Researcher: This site on the GNAT acetyltransferase domain-containing protein from Methylobacillus rhizosphaerae poses a mixed chemical problem: a binder must accommodate an exposed strand edge, a polar loop, and helices where greasy side chains lie among lysines and arginines.

The target sequence is MLATPNLGELFSEYASEAAIPDLGAPIVHYDSYRTMESAGLLHIFAAFDGDHLIGFLVMIASIYPHFGKLLASTESYFVSKSHRHTGAGLKLMAIAEQKARELGAIGFYVSAPLNGVLDRLIERKGFNLTNRVFFKSFSNSGDSHV

The starting minibinder is SPFDDLPGAMTIEERQELRKAVEARGLDFEDFVNGYAELAYELEAEGRFLSRDEIIEEVLRRMAKYKPEFYEVR

Modelled complex:
């Protein structure tokens, strides 16, 4: 996947859609990915249309300390806008879920951008909402004197 | 049920006929249902409207145009 001709273009599209105010766009942290991959924690799934990478899902599968159980979660998950509305994204998710089951994970967490398409459909895929995640930016703190 | 993944009202008979039409084109019906849901919810989020038939035709058009292959990367 790292040698794919259009990886930079797809990741730029992903970065522009996944940007979070005050965190900025996601950046590939190759050293962290290589460390997790070498430890067997990282599982990467890709969708290609001919030679073109059109989607990816990066899954982490590890023992969660406070549960003592193997769990899987999406770290990043994206399909190019040009190839949406084909079921490709949900097919990537189904393939990742099957791998998680084969690894012996007892469950699969999926993060969905708030108010996005995945957010609206994920429960129909058998997922239950378990948590809401809230972010506080320190750069916008009321204690700032800018 | 695969029929629960299609937003809007559709009878069991209509869903069965749609499955036949999708499969006659050599397409996977589960992939089609997922593509339909993706477009329907995107339109809802954008405040846009297409009829059920228009959504079906657009999804079928894109699935005929794009035949992605899926891999686990080593």
């Amino acid at each position: 996947m790292l040698a794919t001709p259009n990886l930079g273009e797809l990741f730029s599209e992903y970065a522009s859609e996944a940007a979070i105010p005050d965190l900025g766009a996601p950046i590939v942290h190759y050293d962290s990915y290589r460390t997790m991959e070498s430890a067997g924690l990282l599982h990467i799934f890709a969708a290609f249309d001919g030679d073109h990478l059109i989607g990816f899902l990066v899954m982490i599968a590890s023992i969660y300390p406070h549960f003592g159980k193997l769990l899987a979660s999406t770290e990043s998950y994206f399909v190019s806008k040009s190839h949406r509305h084909t079921g490709a994204g949900l097919k990537l998710m189904a393939i990742a879920e099957q791998k998680a089951r084969e690894l012996g994970a007892i469950g699969f967490y999926v993060s969905a951008p708030l108010n996005g398409v995945l957010d609206r459909l994920i429960e129909r895929k058998g997922f239950n909402l378990t948590n809401r995640v809230f972010f506080k930016s320190f750069s916008n703190s009321g204690d700032s004197h800018v | 049920s695969p029929f629960d993944d299609l937003p809007g009202a559709m009878t069991i008979e209509e869903r069965q006929e749609l499955r036949k039409a999708v499969e006659a084109r050599g397409l996977d019906f589960e992939d089609f249902v997922n593509g339909y849901a993706e477009l329907a919810y995107e339109l809802e989020a954008e405040g846009r409207f297409l009829s059920r038939d228009e959504i079906i035709e657009e999804v079928l058009r894109r699935m005929a145009k794009y035949k992605p292959e899926f891999y686990e990367v080593r």

Modeller: Its second helix lies across the target's His85 loop and the helix bearing Arg120, while its tail pairs with the target strand from Ile44 to Phe48. All structures and changes in binding here are predictions, not measurements.

Researcher: What happens when the binder takes Glu38Gln and Glu42Asp, both in helix 2?

Modeller: The pair is inferior by the score. Glu38 hydrogen-bonds to the target backbone at His85, Thr86 and Gly87, whereas neutral Gln keeps only the His85 bond. The shorter Asp42 no longer reaches target Val117. Either loss could matter.

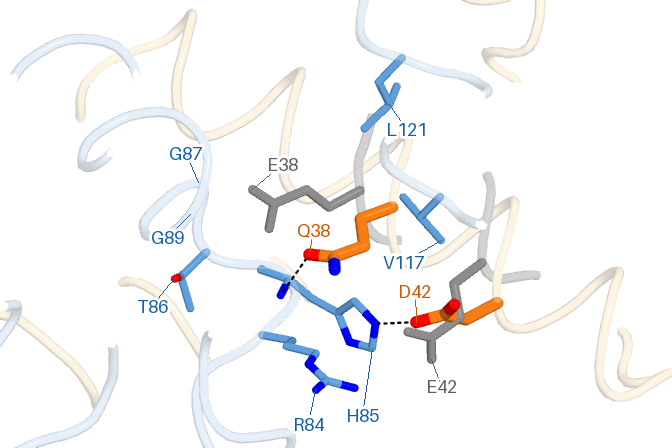
Glu38Gln and Glu42Asp by target His85, Thr86, Gly87 and Val117, with old side chains gray, new ones orange and target residues blue. Each close-up shows one of several predicted models, with close polar atoms joined by dashes; the text goes by what most predictions agree on, which may be fewer bonds.

Researcher: How about Leu39His in helix 2, with Phe70Asp and Glu72Pro in the binder's strand?

Modeller: Far inferior by the score, with no reliable pose. Phe70 normally nestles among target Ala47, Ala88, Lys91, Leu92 and Ile95, a poor place for a charge. Proline probably distorts the strand, and it removes a salt bridge to target Lys99.

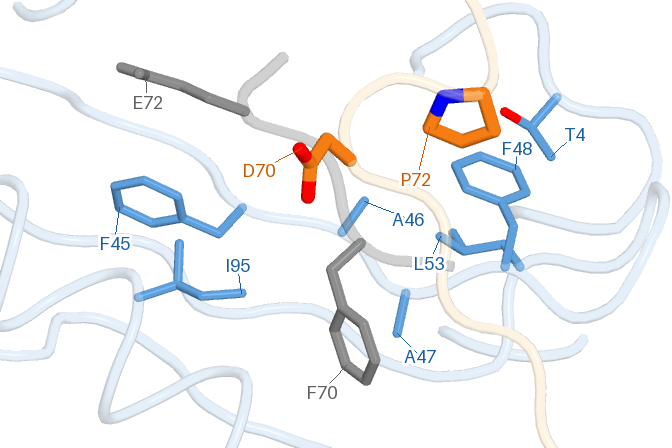
Phe70Asp and Glu72Pro overlaid on the earlier pose, near target Phe45, Ala47 and Ile95.

Researcher: And Leu39Ala with Phe70Tyr?

Modeller: The score rates this inferior. Ala39 still touches target His85, and Tyr70 keeps the same neighbours. Burying a hydroxyl or shrinking the leucine may be costly, but the contacts don't settle it.

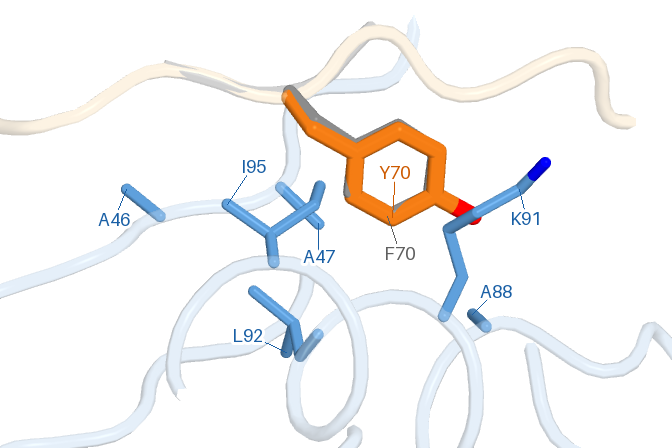
Phe70Tyr among target Ala47, Ala88, Leu92 and Ile95.

Researcher: What of Ala37Leu in helix 2, Arg62Ala in helix 3 and Tyr66His in the following loop?

Modeller: This trial is superior by the score, so all three mutations enter the incumbent, our running best. Tyr66 only rested against the target loop, whereas His66 hydrogen-bonds to target Asp49, His83 and the Ser82 backbone. That may offset losing Arg62's bonds to the loop backbone. Leu37 merely grazes the target. No one mutation can take the credit.

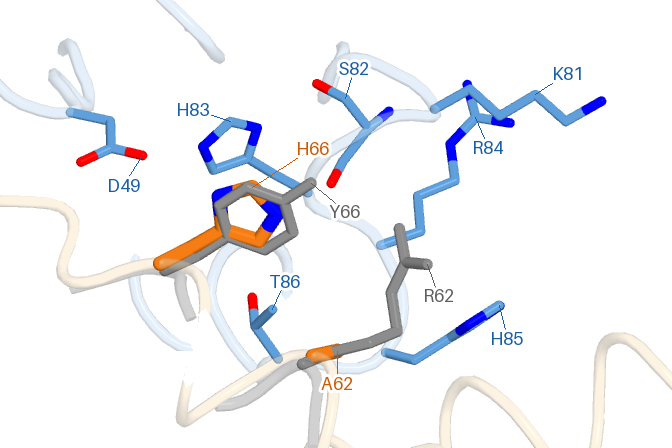
Tyr66His and Arg62Ala beside target Asp49, Ser82, His83 and His85.

Researcher: Next, Pro2Glu and Gly35Ala?

Modeller: They are inferior to the incumbent by the score. Position 2 has no lasting contact either way. The new methyl in helix 2 meets target Thr86, while the binder's Met63 loses that residue, which suggests crowding.

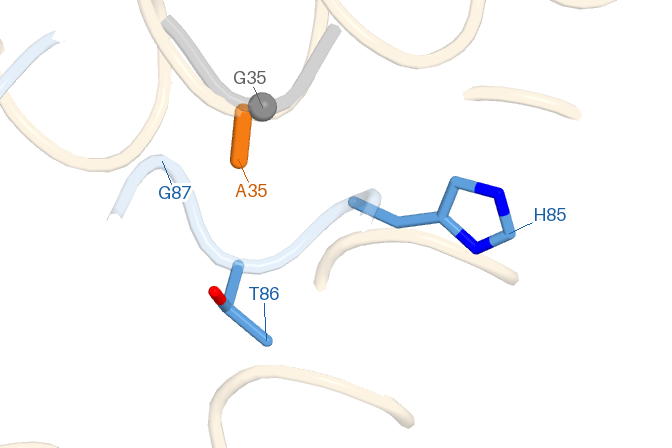
Gly35Ala facing target His85, Thr86 and Gly87.

Researcher: How do Asp31Glu in helix 2 and Glu69Phe in the strand fare?

Modeller: By the score, the variant is inferior. Glu31 preserves the salt bridge to target Lys91, and Phe69 keeps the backbone bond to target Phe48 while adding side-chain contact. These contacts leave the decline unexplained.

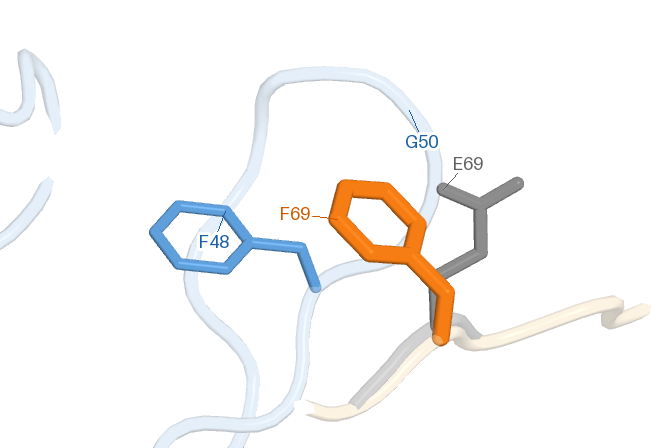
Glu69Phe near target Phe48 and Gly50.

Researcher: Suppose we combine Glu38Tyr, Lys67Gly and Val73Pro?

Modeller: The result is far inferior by the score, and its pose is uncertain. Val73 pairs with the backbone of target Ile44, and proline lacks the amide hydrogen for such pairing. Gly67 may loosen the loop before the strand, and Glu38's backbone bonds are forfeited too. The blame can't be divided.

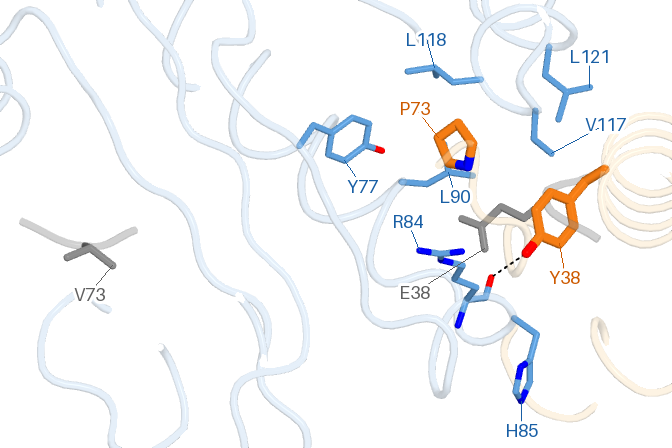
Glu38Tyr and Val73Pro, with target Arg84, His85, Leu90 and Val117 drawn.

Researcher: What about Asn34Asp, Gly35Ala and Glu72Arg?

Modeller: That set comes out inferior by the score. Asp34 gains salt bridges to target Arg124 and Lys125, but Arg72 puts a positive charge beside target Lys99, formerly its salt-bridge partner. Repulsion is plausible, as is crowding by Ala35, since the binder's Glu38 loses bonds to the target backbone.

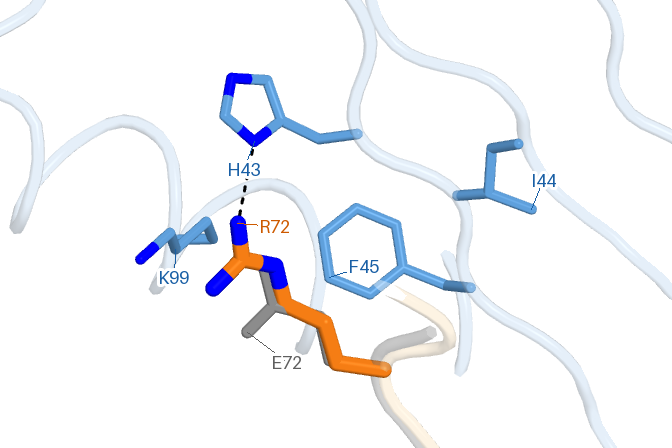
Glu72Arg near target His43, Phe45 and Lys99.

Researcher: And Glu38Tyr with Glu69Arg?

Modeller: Superior by the score, and both join the incumbent. Tyr38 trades backbone hydrogen bonds for packing against target Arg84 and Val117, which offer a broad ring nonpolar surface. Arg69 keeps the strand pairing, and the binder's Glu58 gains a bond to target His85. So tyrosine alone is unlikely to explain the earlier setback.

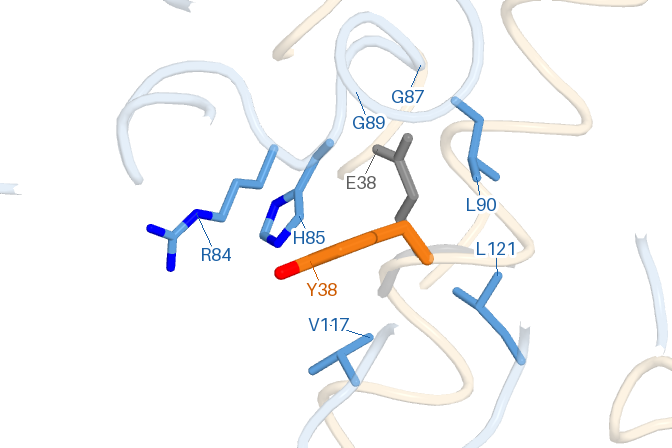
Glu38Tyr beside target Arg84, His85 and Val117.

Researcher: What do Lys20Arg in helix 1 and Lys67Gly do?

Modeller: They leave the design far inferior by the score, without a dependable pose. Lys20 has no regular target contact, whereas Lys67's backbone bonds to target Asp49. I suspect glycine makes this loop too flexible.

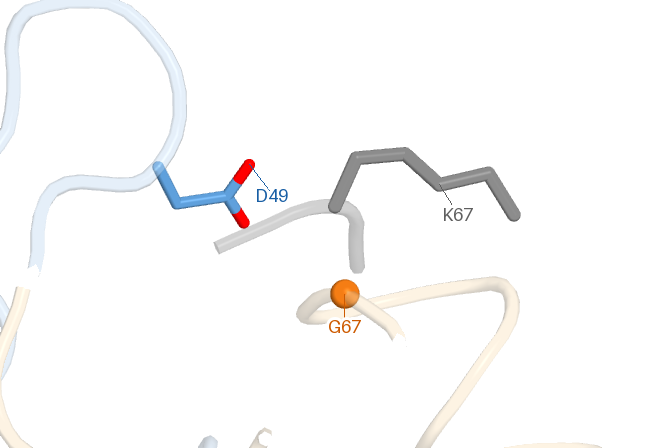
Lys67Gly overlaid on the earlier pose, beside target Asp49.

Researcher: Then Tyr38Lys with Glu44His?

Modeller: Also far inferior by the score, and the binder has no trustworthy placement. Lysine would replace a ring with a positive charge near target Arg84, while His44 gives up helix 2's salt bridge to target Arg120. Both probably suit this basic surface poorly.

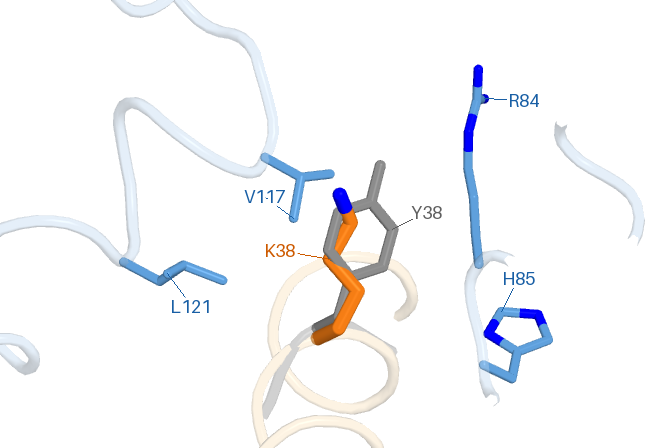
Tyr38Lys with target Arg84, His85, Val117 and Leu121.

Researcher: How does the model treat Tyr41Leu, Lys67Gly and Pro68Val?

Modeller: As far inferior by the score. Tyr41 spans target Arg120, Leu121 and Arg124, hydrogen-bonding to the last, but leucine reaches only Val117 and Leu121. Gly67 loses the bond to target Asp49, and Val68, like the proline, only brushes the target.

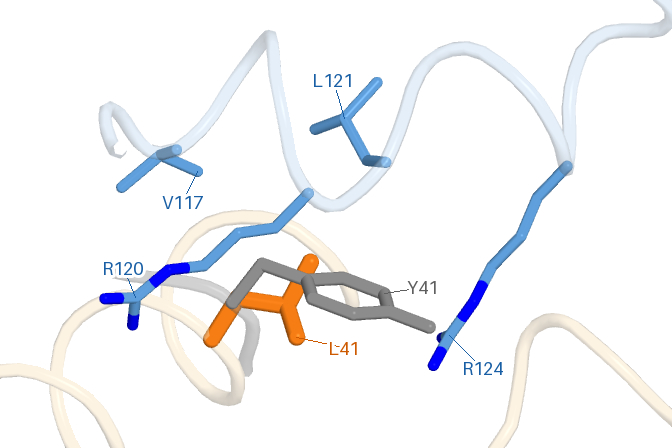
Tyr41Leu among target Val117, Arg120, Leu121 and Arg124.

Researcher: What follows from Asp31Gln, Glu58Ala and Tyr71Pro?

Modeller: A design far inferior by the score. Gln31 replaces the salt bridge to target Lys91 with hydrogen bonding, and Ala58 lets go of target His85. Pro71 loses the backbone bond to target Ala46, and the neighbouring Glu72 loses packing, suggesting a disturbed strand.

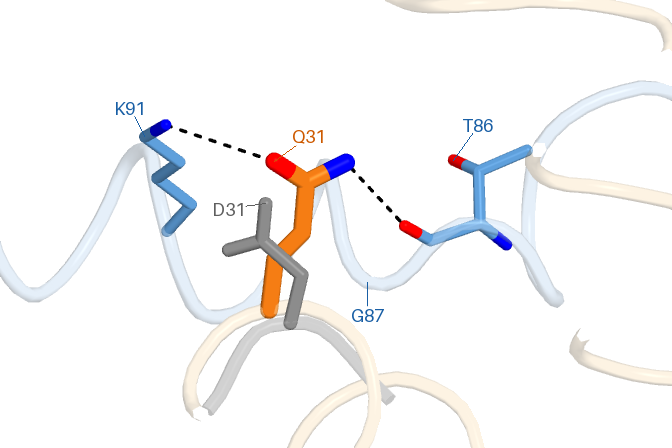
Asp31Gln near target Thr86, Gly87 and Lys91.

Researcher: And Tyr38Pro with Ala45Gly?

Modeller: The score finds them far inferior. Pro38 touches target Leu90 and Leu121 instead of Arg84 and Val117, and Gly45 hardly reaches target Arg120. Both residues tend to destabilize helices, so helix 2 itself may suffer.

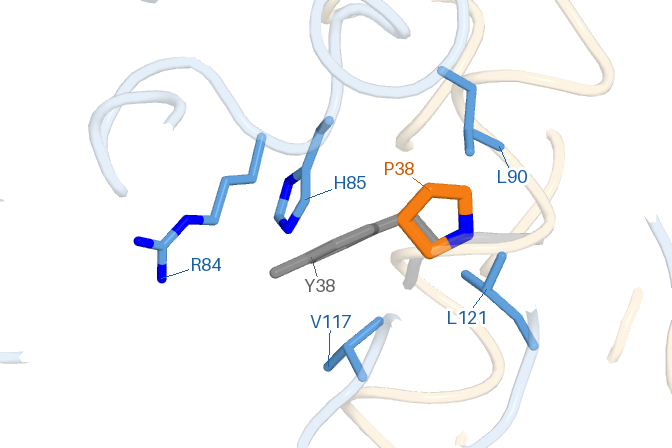
Tyr38Pro with target Arg84, Leu90, Val117 and Leu121.

Researcher: What if we pair Tyr38Glu with Tyr41Leu?

Modeller: That is inferior by the score. Glu38 bonds to the backbone of target His85 but leaves Arg84 and Val117, while Leu41 loses target Arg124. The smaller side chains probably cover this surface less well than two rings.

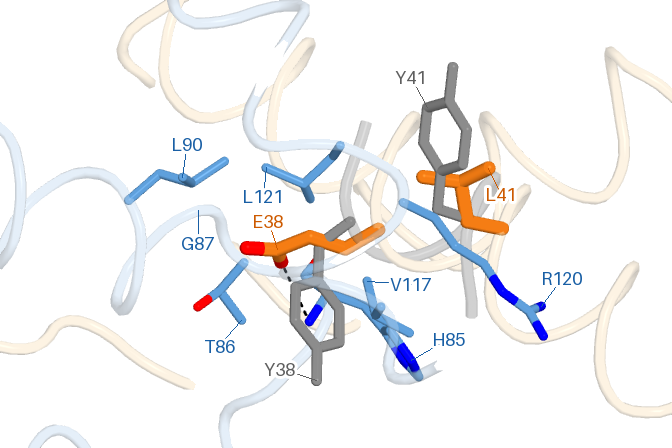
Tyr38Glu and Tyr41Leu facing target His85, Leu90, Val117 and Arg120.

Researcher: How about Asp31Leu and Pro68Val?

Modeller: Together they are superior by the score and pass into the incumbent. Leu31 lies against target Thr86, Gly87 and Lys91, while the binder's Glu30 takes over the salt bridge to Lys91. Val68 now settles onto target Ala47, Ile54 and Thr86. The added nonpolar contact seems to outweigh several lost hydrogen bonds, including Lys67's to target Asp49.

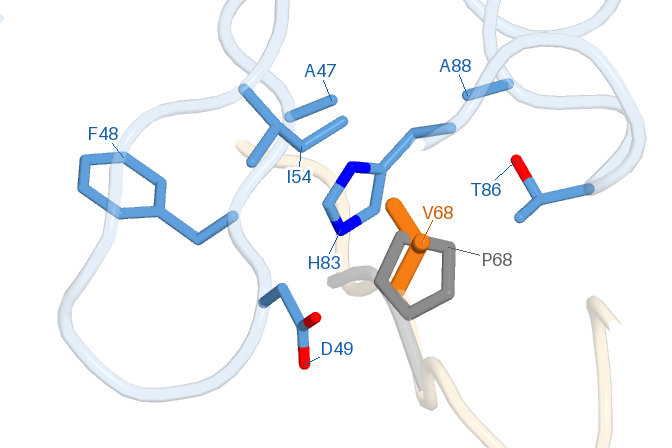
Pro68Val near target Ala47, Ile54 and Thr86.

Researcher: Where do Gly35Asn and Arg69Asp leave us?

Modeller: With a variant far inferior by the score and no convincing pose. Asparagine may not fit where Gly35 skirts the target loop. Aspartate is a poor strand former and could weaken the pairing with target Phe48.

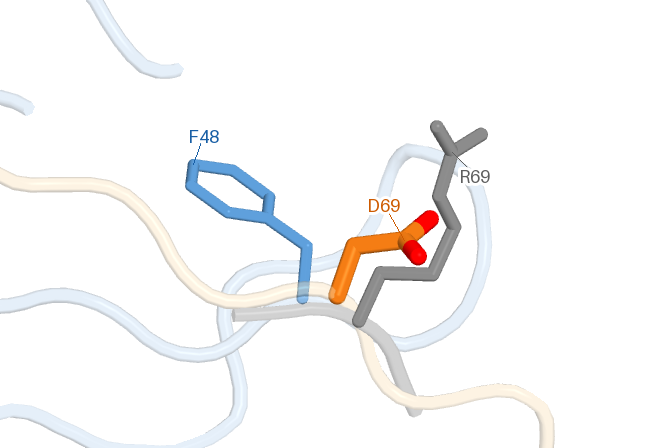
Arg69Asp beside target Phe48.

Researcher: And Asn34Ser with Tyr38Asp?

Modeller: By the score, these are far inferior. Ser34 keeps target Gly87 but loses Leu90, and Asp38 touches Leu90 instead of Arg84 and Val117. Shortening both side chains likely leaves helix 2 underpacked.

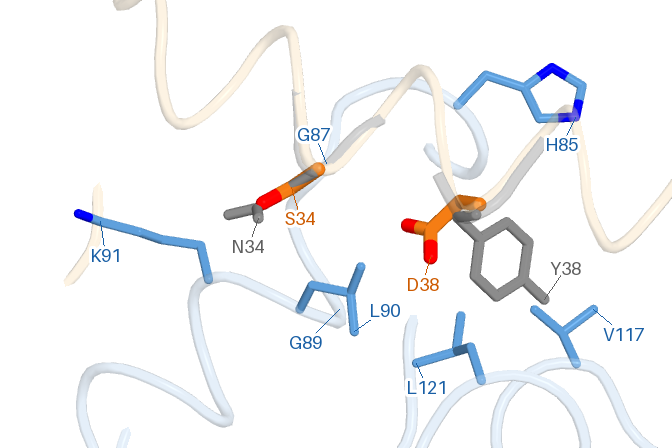
Tyr38Asp and Asn34Ser near target Gly87, Leu90 and Val117.

Researcher: What about His66Gln, Val68Phe and Arg74His?

Modeller: The combination is inferior by the score, so the incumbent stays. Gln66 loses the hydrogen bonds to target Asp49 and His83. The bulkier Phe68 exchanges target Ala47 for Asp49, and the terminal His74 gives up a salt bridge to target Glu37. Any of these could contribute.

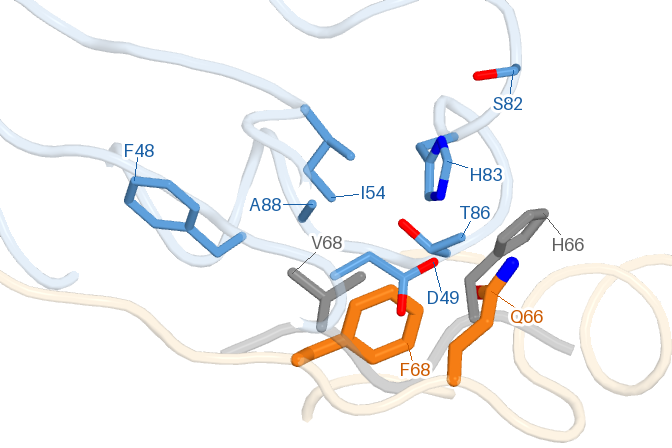
Val68Phe and His66Gln near target Asp49, Ile54, His83 and Thr86.

Researcher: Which design is best overall?

Modeller: The one carrying Asp31Leu, Ala37Leu, Glu38Tyr, Arg62Ala, Tyr66His, Pro68Val and Glu69Arg. It is far superior to the start by the score, with a confidently predicted interface.

Its sequence is SPFDDLPGAMTIEERQELRKAVEARGLDFELFVNGYLYLAYELEAEGRFLSRDEIIEEVLRAMAKHKVRFYEVR

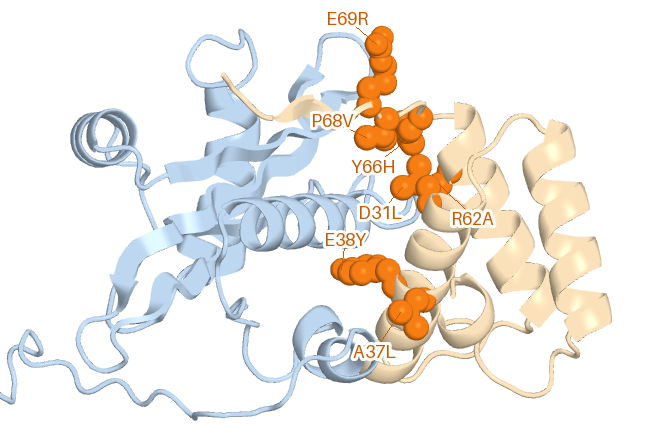
The final complex, with the target pale blue, the binder pale orange and side chains that differ from the start as orange spheres.

Researcher: So what does this target want from a binder?

Modeller: The mutations came in groups, so single preferences are inferences. The predictions favor a strand at binder positions 69 to 73 paired with the target's edge, with Phe70 in the hydrophobic pocket and Val68 alongside. On helix 2 they favor Leu31 over the target loop, and aromatic Tyr38 and Tyr41 against target Arg84, Val117 and the Arg120 helix. Binder acids at 30, 44 and 72 complement target Lys91, Arg120 and Lys99, while His66, Glu42 and Glu58 supply hydrogen bonds around the target's loop histidines.

The predictions argue against proline in the paired strand or helix 2, glycine at binder position 67, anything larger than glycine at 35, a charge at 70, and positive side chains facing the target's lysines and arginines.